Editing a nanobody against ribosomal protein uL24

The target is large ribosomal subunit protein uL24 from Planctomycetota: MNFRINDEVIVISGASKGHQGKIIKIDRDAKKVIVEGAAKVWKHVRQSQKNPQGGRLSKEMPISASNVMIVDPSTGKPSRIGLRFLQDGSKERFAKQSGTSLGQVSPAKSSRAAK

The starting binder is this nanobody, numbered sequentially along its chain: QVQLVESGGGSVQAGGSLRLSCAASGRTSGIISMAWFRQAPGKERENVAVILISTGSTYYAESVKGRFTISRDNAKNTVYLQMNSLKPEDTAVYYCAAVVFDDDSDSPIGFDEYWGQGTQVTVSS

This is the structural model for those sequences.
Amino acid sequence: MNFRINDEVIVISGASKGHQGKIIKIDRDAKKVIVEGAAKVWKHVRQSQKNPQGGRLSKEMPISASNVMIVDPSTGKPSRIGLRFLQDGSKERFAKQSGTSLGQVSPAKSSRAAK
Amino acid sequence: QVQLVESGGGSVQAGGSLRLSCAASGRTSGIISMAWFRQAPGKERENVAVILISTGSTYYAESVKGRFTISRDNAKNTVYLQMNSLKPEDTAVYYCAAVVFDDDSDSPIGFDEYWGQGTQVTVSS
Repeated sequence: MNFRINDEVIVISGASKGHQGKIIKIDRDAKKVIVEGAAKVWKHVRQSQKNPQGGRLSKEMPISASNVMIVDPSTGKPSRIGLRFLQDGSKERFAKQSGTSLGQVSPAKSSRAAK
Repeated sequence: QVQLVESGGGSVQAGGSLRLSCAASGRTSGIISMAWFRQAPGKERENVAVILISTGSTYYAESVKGRFTISRDNAKNTVYLQMNSLKPEDTAVYYCAAVVFDDDSDSPIGFDEYWGQGTQVTVSS
């Protein structure tokens, strides 16, 4: 899974289909993400030291990472994420739709064949 | 099902400013993003600026960073391109584009793309 916190995404299937927002949490083991404003449920939360405001709060629930796509910054279109190595050995994410860089995921280092 | 109308183009001297507007009408719910593109004579159309409608996040081509600002008025589904410190190389036809999420789209990922007719910007030295 190649998503990052603050990636701009759109939900492409499921109950939140069509919702746009930023990724605010990632669970890589479960392959789920939390998208701001998506998959909201209401929960009753009691007042406590850790949660002094209590009462009824809405909460974004995790959704499958397979149900979201990034929004390609160079075109504004939904896209899948690719990975590639640059000549200096660093690795970056790119939007497969346009090839636009989404930023570096690891710095250049020793050149053992990382794939 | 979405119509885009650009306005605000014209001629200006180098160093000057122009503000382009793009009004979206029709079935504007589901717009993912709006963008400005430009095409100079003999060149390929290039992206200038993109705004993501839901979050307001913006992106700019490197050639216009610090000089151009994209913004929106959500109440009217209008986007603007404020172009400052204009250069002769900014001369082009500027197009507004919108990407719309649509379950019934022919696209494999369910979106449609709409374009305006373009507005000419000419920057004289």

All structures and effects described here are computational predictions, evaluated at the binding interface, and none is a measurement.

The first mutant changes Y to I at position 59 of the binder, in CDR2, where the tyrosine rests against the target's P73. Is this edit predicted to be beneficial, detrimental or neutral? Strongly detrimental. The mutant cannot be placed reliably on the target. Aromatic rings stack well against proline, and a shorter, branched isoleucine probably cannot supply that flat surface. The starting design remains the parent, the best design so far, on which the next mutant is built and against which it is judged.

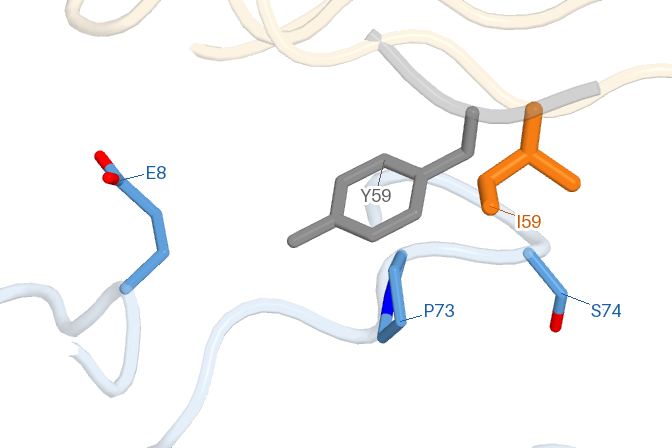
Y to I at position 59 near target E8, P73 and S74, with the old side chain gray, the new one orange and target residues blue. Dashes in these pictures mark polar contacts in a single prediction; the text counts only contacts that most of the models share.

Next come I to F at position 32, Y to D at 59 and D to F at 103. The binder's I32, in CDR1, nestles among target I10, Q20, V71 and P78. Its Y59 meets target P73, and D103, in CDR3, grazes target K17. How is predicted binding affected? Very negatively, and no dependable pose emerges. Phenylalanine may crowd the space at 32, and the ring at 59 is again missing, but the effects cannot be separated.

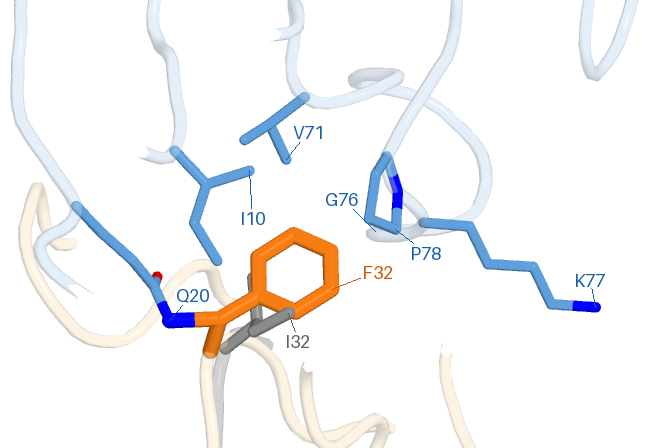
I to F at position 32, among target I10, Q20, V71 and P78.

Now take S to R at position 54, S to Y at 57 and I to N at 109. In CDR2, S54 hydrogen-bonds to the backbone of target Q20, and S57 to target E8. In CDR3, I109 lies against target M69 and P78. Do these edits improve the modelled fit? No, predicted binding worsens. R54 keeps the backbone bond, but Y57 only leans on E8 and N109 has no lasting contact. The binder's I32 gains a backbone bond to Q20 while losing V71. Giving up both the bond to E8 and a hydrophobic contact could explain the decline.

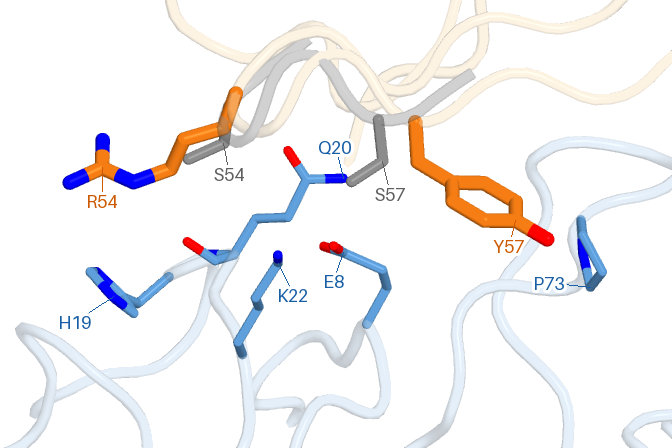
S to R at position 54 and S to Y at 57, near target E8, Q20 and K22.

Another mutant combines I to L at position 32, S to R at 57 and V to A at 99. I32 fills its largely hydrophobic niche, S57 bonds to target E8, and V99 in CDR3 touches target K77. What happens to predicted affinity? It falls sharply, and the placement becomes uncertain. Leucine branches differently from isoleucine, arginine is far longer than serine, and alanine offers K77 less surface. Any of these could be responsible.

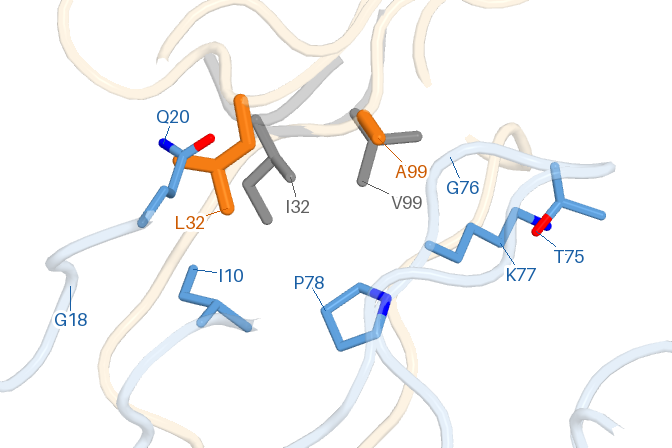
I to L at position 32 and V to A at 99, laid onto the parent's pose near target I10, Q20, K77 and P78.

Consider F to Y at position 111, a CDR3 ring that lies against target K77 and P78. Should we expect a benefit, a detriment or neither? A benefit in predicted binding. Y111 keeps the same partners, so the contacts do not explain the gain. Its hydroxyl may simply suit a partly exposed site beside a lysine. This mutant becomes the parent.

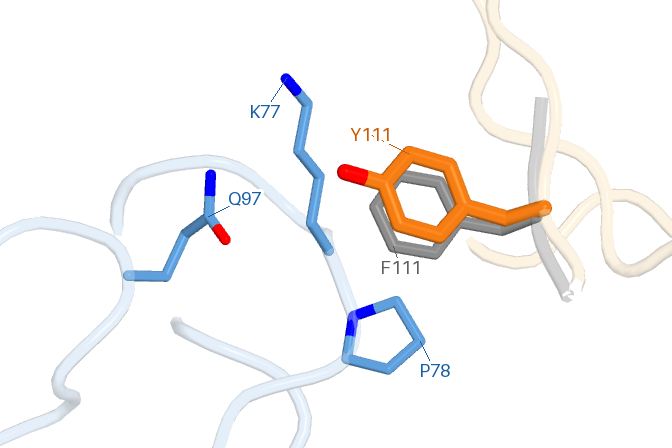
F to Y at position 111, beside target K77, P78 and Q97.

On this parent come I to V at position 32, S to T at 33 and Y to I at 111. I32 reaches target I10, Q20, V71 and P78, and its CDR1 neighbour S33 hydrogen-bonds to the backbone of target G76. Y111 covers target K77 and P78. How does modelled binding respond? Very badly, with no convincing pose. The first two edits look conservative, but removing or adding a methyl group can matter in tight quarters. The lost ring at 111 is another suspect.

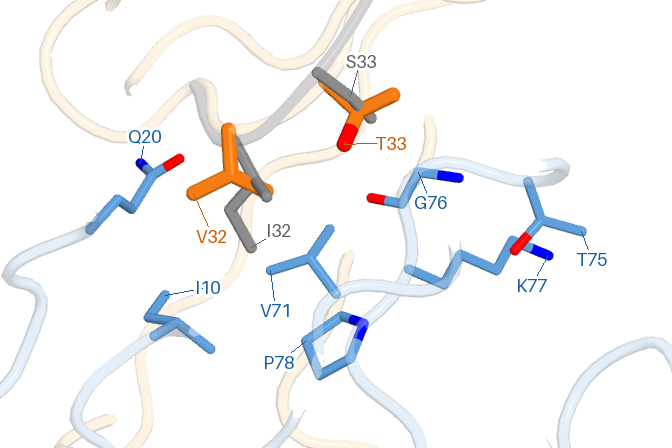
I to V at position 32 and S to T at 33, laid onto the parent's pose near target I10, V71, G76 and P78.

The following mutant has I to H at position 31, S to H at 33 and V to N at 50. In CDR1, I31 bonds through its backbone to target Q20, and S33 sits against target G76. V50, in CDR2, touches target T75. Does the predicted fit improve? No, it becomes much worse, and the binder has no reliable placement. Histidine may be too bulky for the close approach to G76, though the other edits could contribute.

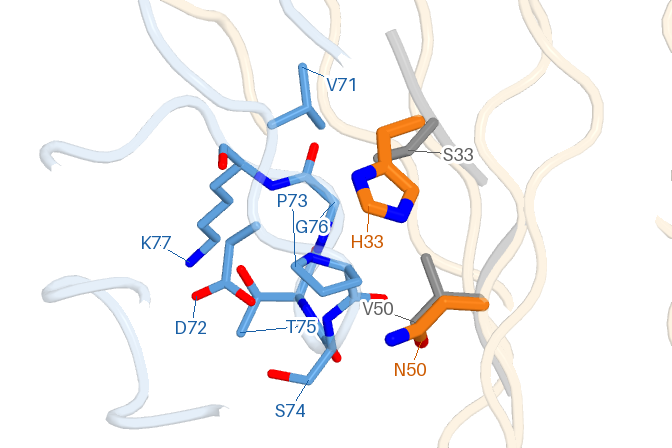
S to H at position 33 and V to N at 50, laid onto the parent's pose near target T75 and G76.

Now try L to N at position 52, S to H at 54 and F to L at 101. L52, in CDR2, contacts target E8 and V71, and S54 bonds to the backbone of target Q20. F101, in CDR3, spreads over target I10, K17 and G18. Which way does predicted affinity move? It holds about steady. N52 trades its packing for a hydrogen bond to E8, H54 keeps the bond to Q20, and L101 holds I10 and K17 but loses G18. The binder's D103 also loses its salt bridge to K17. Gains and losses may cancel, and the parent stays.

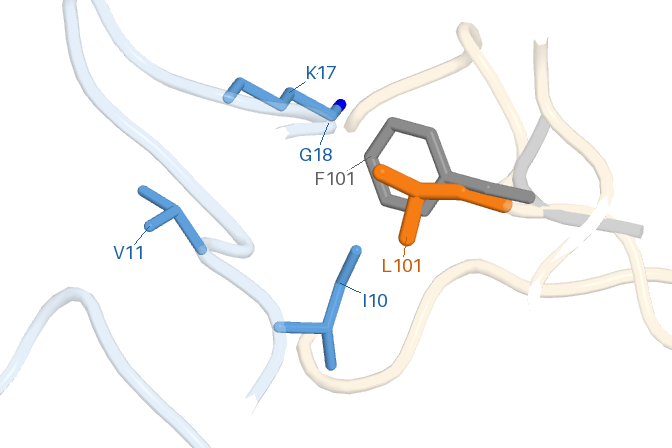
F to L at position 101, near target I10, K17 and G18.

A single edit follows, G to S at position 30, a CDR1 site with no persistent target contact. Is it predicted to help, harm or do neither? Neither. Serine also stays clear of the target, which probably explains the tolerance, although the binder's V50 slips away from target T75. The parent is unchanged.

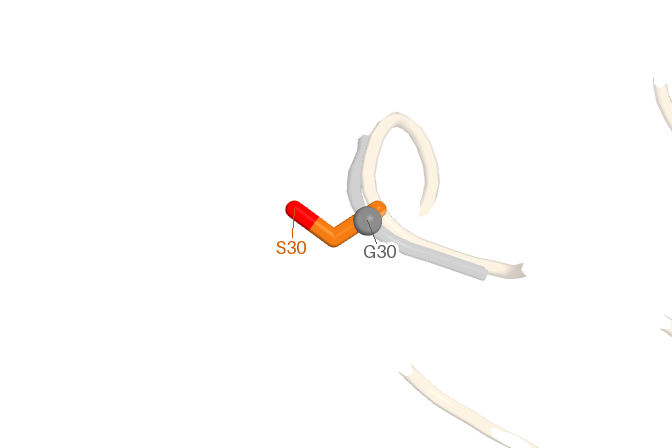
G to S at position 30, with no target residue close enough to draw.

The next edit is L to F at position 52, where leucine lies against target E8 and V71. What is the expected effect on binding? It is negative. F52 keeps both partners and reaches target P73, but the binder's V50 loses target T75 and its D103 no longer rests against target K17. The larger ring may nudge the binder out of position, so an added contact need not be a gain.

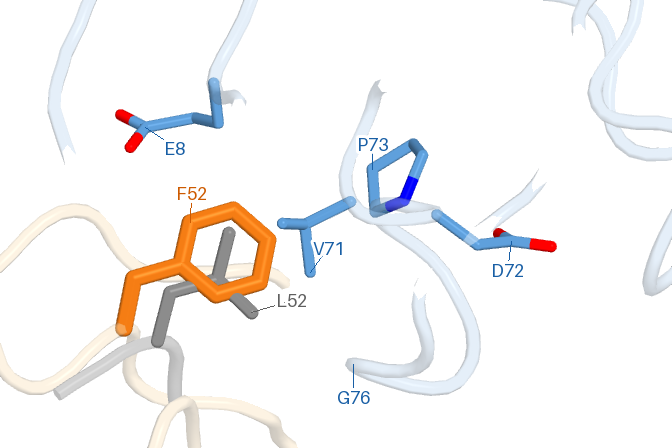
L to F at position 52, near target E8, V71 and P73.

Then comes F to H at position 101, the ring over target I10, K17 and G18. Does histidine complement this surface better in the model? No, predicted binding weakens. H101 touches the same residues, but the binder's D103 loses its contact and salt bridge with K17. A more polar ring is probably a poorer partner for I10 and the hydrocarbon stem of the lysine.

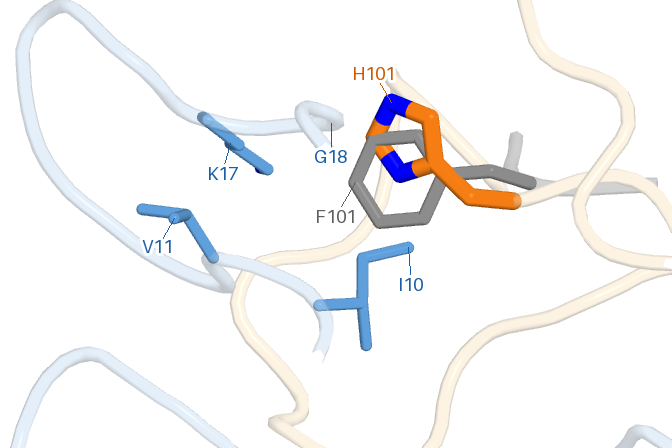
F to H at position 101, near target I10, K17 and G18.

Now combine G to S at position 30 with two CDR3 edits, P to S at 108 and I to W at 109. None of these residues holds a steady target contact in the current parent. How does predicted affinity change? It rises. W109 settles against target M69, while neither serine makes lasting contact. A broad indole suits methionine's flexible, nonpolar side chain, and removing the proline may let the loop adjust. The edit at 30 was neutral alone, which points toward the CDR3 pair without separating them. All three edits pass into the new parent.

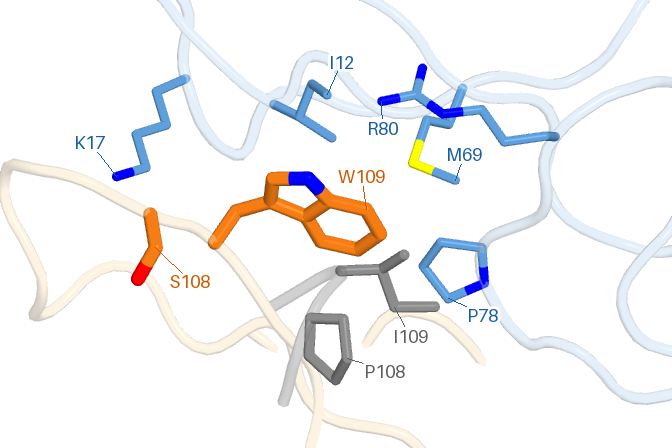
I to W at position 109 and P to S at 108, with the old binder laid onto the new pose near target I12, K17, M69 and P78.

The next mutant carries S to F at position 29, L to I at 52 and S to G at 107. S29 in CDR1 and S107 in CDR3 have no regular partners, while L52 meets target E8 and V71. Is the prediction beneficial, detrimental or neutral? Neutral. F29 stays off the target, I52 keeps V71 but loses E8, and the backbone of G107 bonds to target K17. These small shifts may offset each other, and none is carried forward from this mutant.

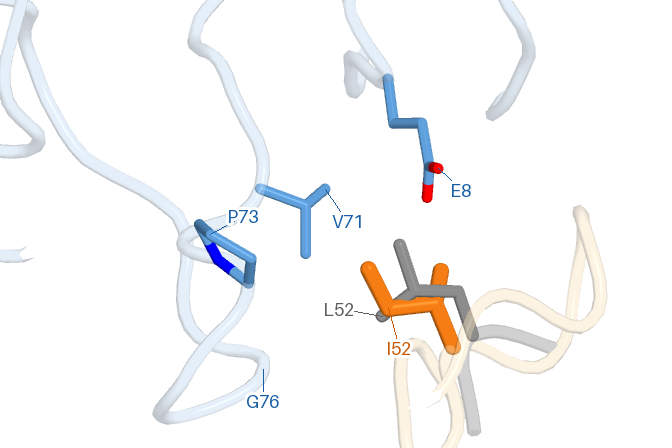
L to I at position 52, near target E8 and V71.

Consider F to Y at position 101, whose ring now touches target I12 as well as I10, K17 and G18. How is predicted binding affected? Negatively. Y101 loses I12 and keeps the rest. As with histidine, added polarity seems unwelcome near these isoleucines. The same substitution was favorable at 111, so the worth of a hydroxyl depends on its surroundings.

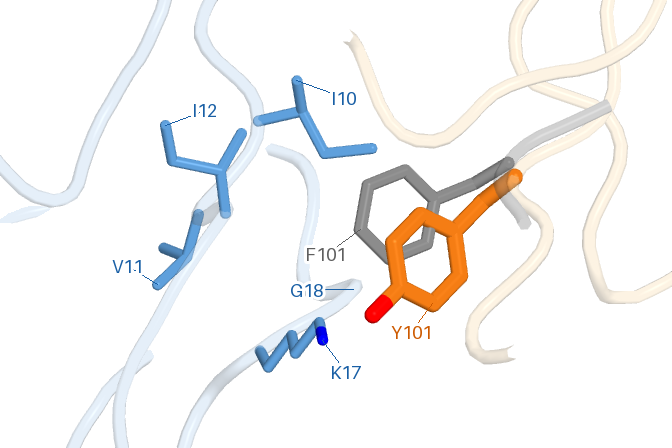
F to Y at position 101, near target I10, I12, K17 and G18.

Next are I to L at position 31, S to G at 33 and L to Y at 52. The backbone of I31 bonds to target Q20, S33 bonds to target G76, and L52 contacts target E8 and V71. Is modelled complementarity improved? No, predicted binding is far worse, and no trustworthy pose is found. Glycine removes the hydroxyl at 33, and tyrosine puts a ring where phenylalanine was already unfavorable. Both are plausible causes, but neither is isolated.

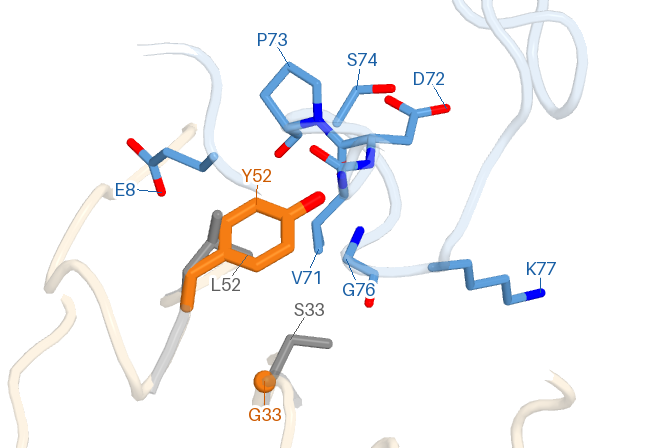
L to Y at position 52 and S to G at 33, laid onto the parent's pose near target E8, V71 and G76.

Another mutant brings L to I at position 52, T to P at 58 and D to I at 102. L52 lies against target E8 and V71, whereas T58 in CDR2 and D102 in CDR3 make no sustained contact. What becomes of predicted affinity? It rises. I52 keeps both partners, P58 and I102 stay off the target, and the binder's framework residue N47 loses a hydrogen bond to the backbone of target S74. The contacts do not account for the gain, which might come from altered loop shape. This mutant becomes the parent.

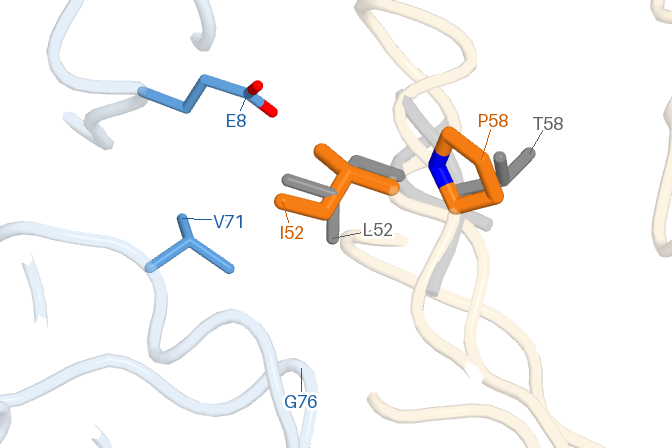
L to I at position 52 and T to P at 58, near target E8, V71 and G76.

Now change only S to D at position 33, where serine touches target G76 and bonds to its backbone. Is the expected effect helpful, harmful or neutral? Severely harmful, with no credible pose. Aspartate normally cannot donate a hydrogen bond, and it brings a charge close to the target's backbone. Together with the mutants carrying threonine, histidine or glycine here, this suggests that the site needs both serine's small size and its hydroxyl.

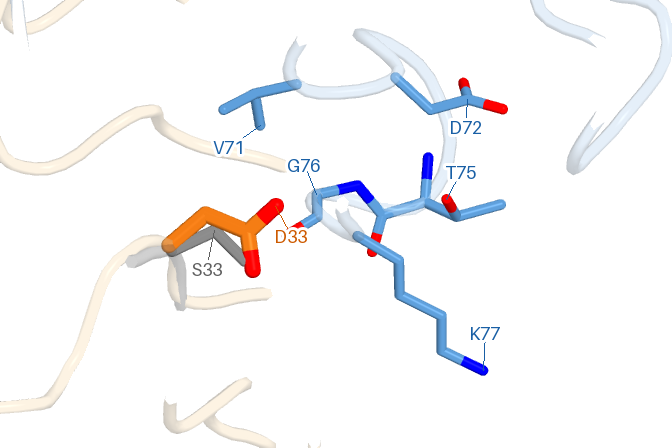
S to D at position 33, laid onto the parent's pose near target T75, G76 and K77.

Take I to V at position 32, D to N at 103 and W to Y at 109. I32 contacts target I10, Q20, V71 and P78, D103 forms a salt bridge with target K17, and W109 covers target I12, M69 and P78. How does predicted binding fare? Much worse. V32 loses I10 and P78, N103 replaces the salt bridge with a hydrogen bond, and Y109 loses P78. Thinner hydrophobic packing and the missing charge pair probably add up, and the parent stands.

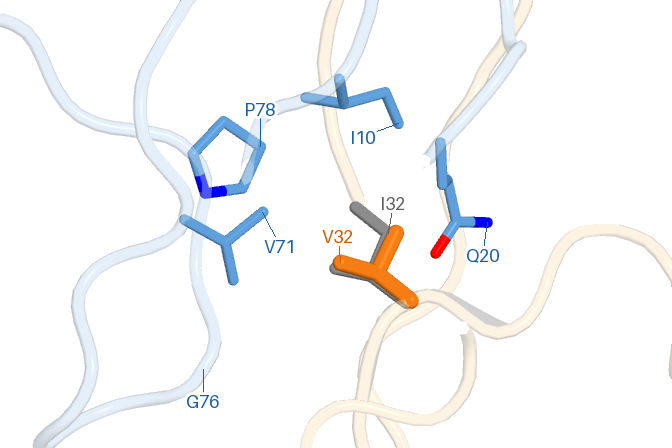
I to V at position 32, among target I10, Q20, V71 and P78.

The best design overall carries S30, I52, P58, I102, S108, W109 and Y111. It has a confidently modelled interface and is predicted to bind far better than the start: QVQLVESGGGSVQAGGSLRLSCAASGRTSSIISMAWFRQAPGKERENVAVIIISTGSPYYAESVKGRFTISRDNAKNTVYLQMNSLKPEDTAVYYCAAVVFIDDSDSSWGYDEYWGQGTQVTVSS

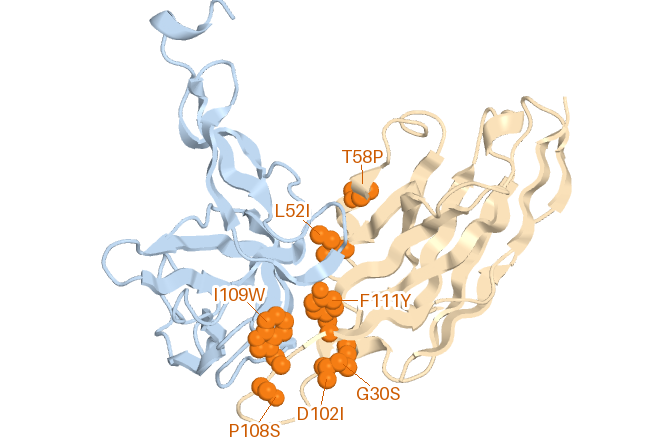
The final complex, with the target pale blue, the binder pale orange and side chains that differ from the start as orange spheres.

What does this target want from a binder? The predictions favor nonpolar cover over its I10, I12, M69, V71 and P78, supplied by the binder's I32, I52, F101 and W109. They favor aromatic rings against the target's prolines, with binder Y59 on P73 and Y111 on P78 and the adjacent K77. Around this core, the favored design uses small hydroxyl side chains, S33 for the backbone of target G76 and T55 and S57 for target E8. Its acidic D103 and E113 pair with target K17 and K77, and the backbone of its I31 bonds to target Q20.

Single edits argue against isoleucine at binder position 59, aspartate at 33, phenylalanine at 52 and more polar rings at 101. Every mutant that replaces I32 also fares much worse in prediction, though always alongside other edits. The predictions therefore favor keeping I32, S33, Y59 and F101, using a compact side chain at 52, and placing large aromatics at 109 and 111.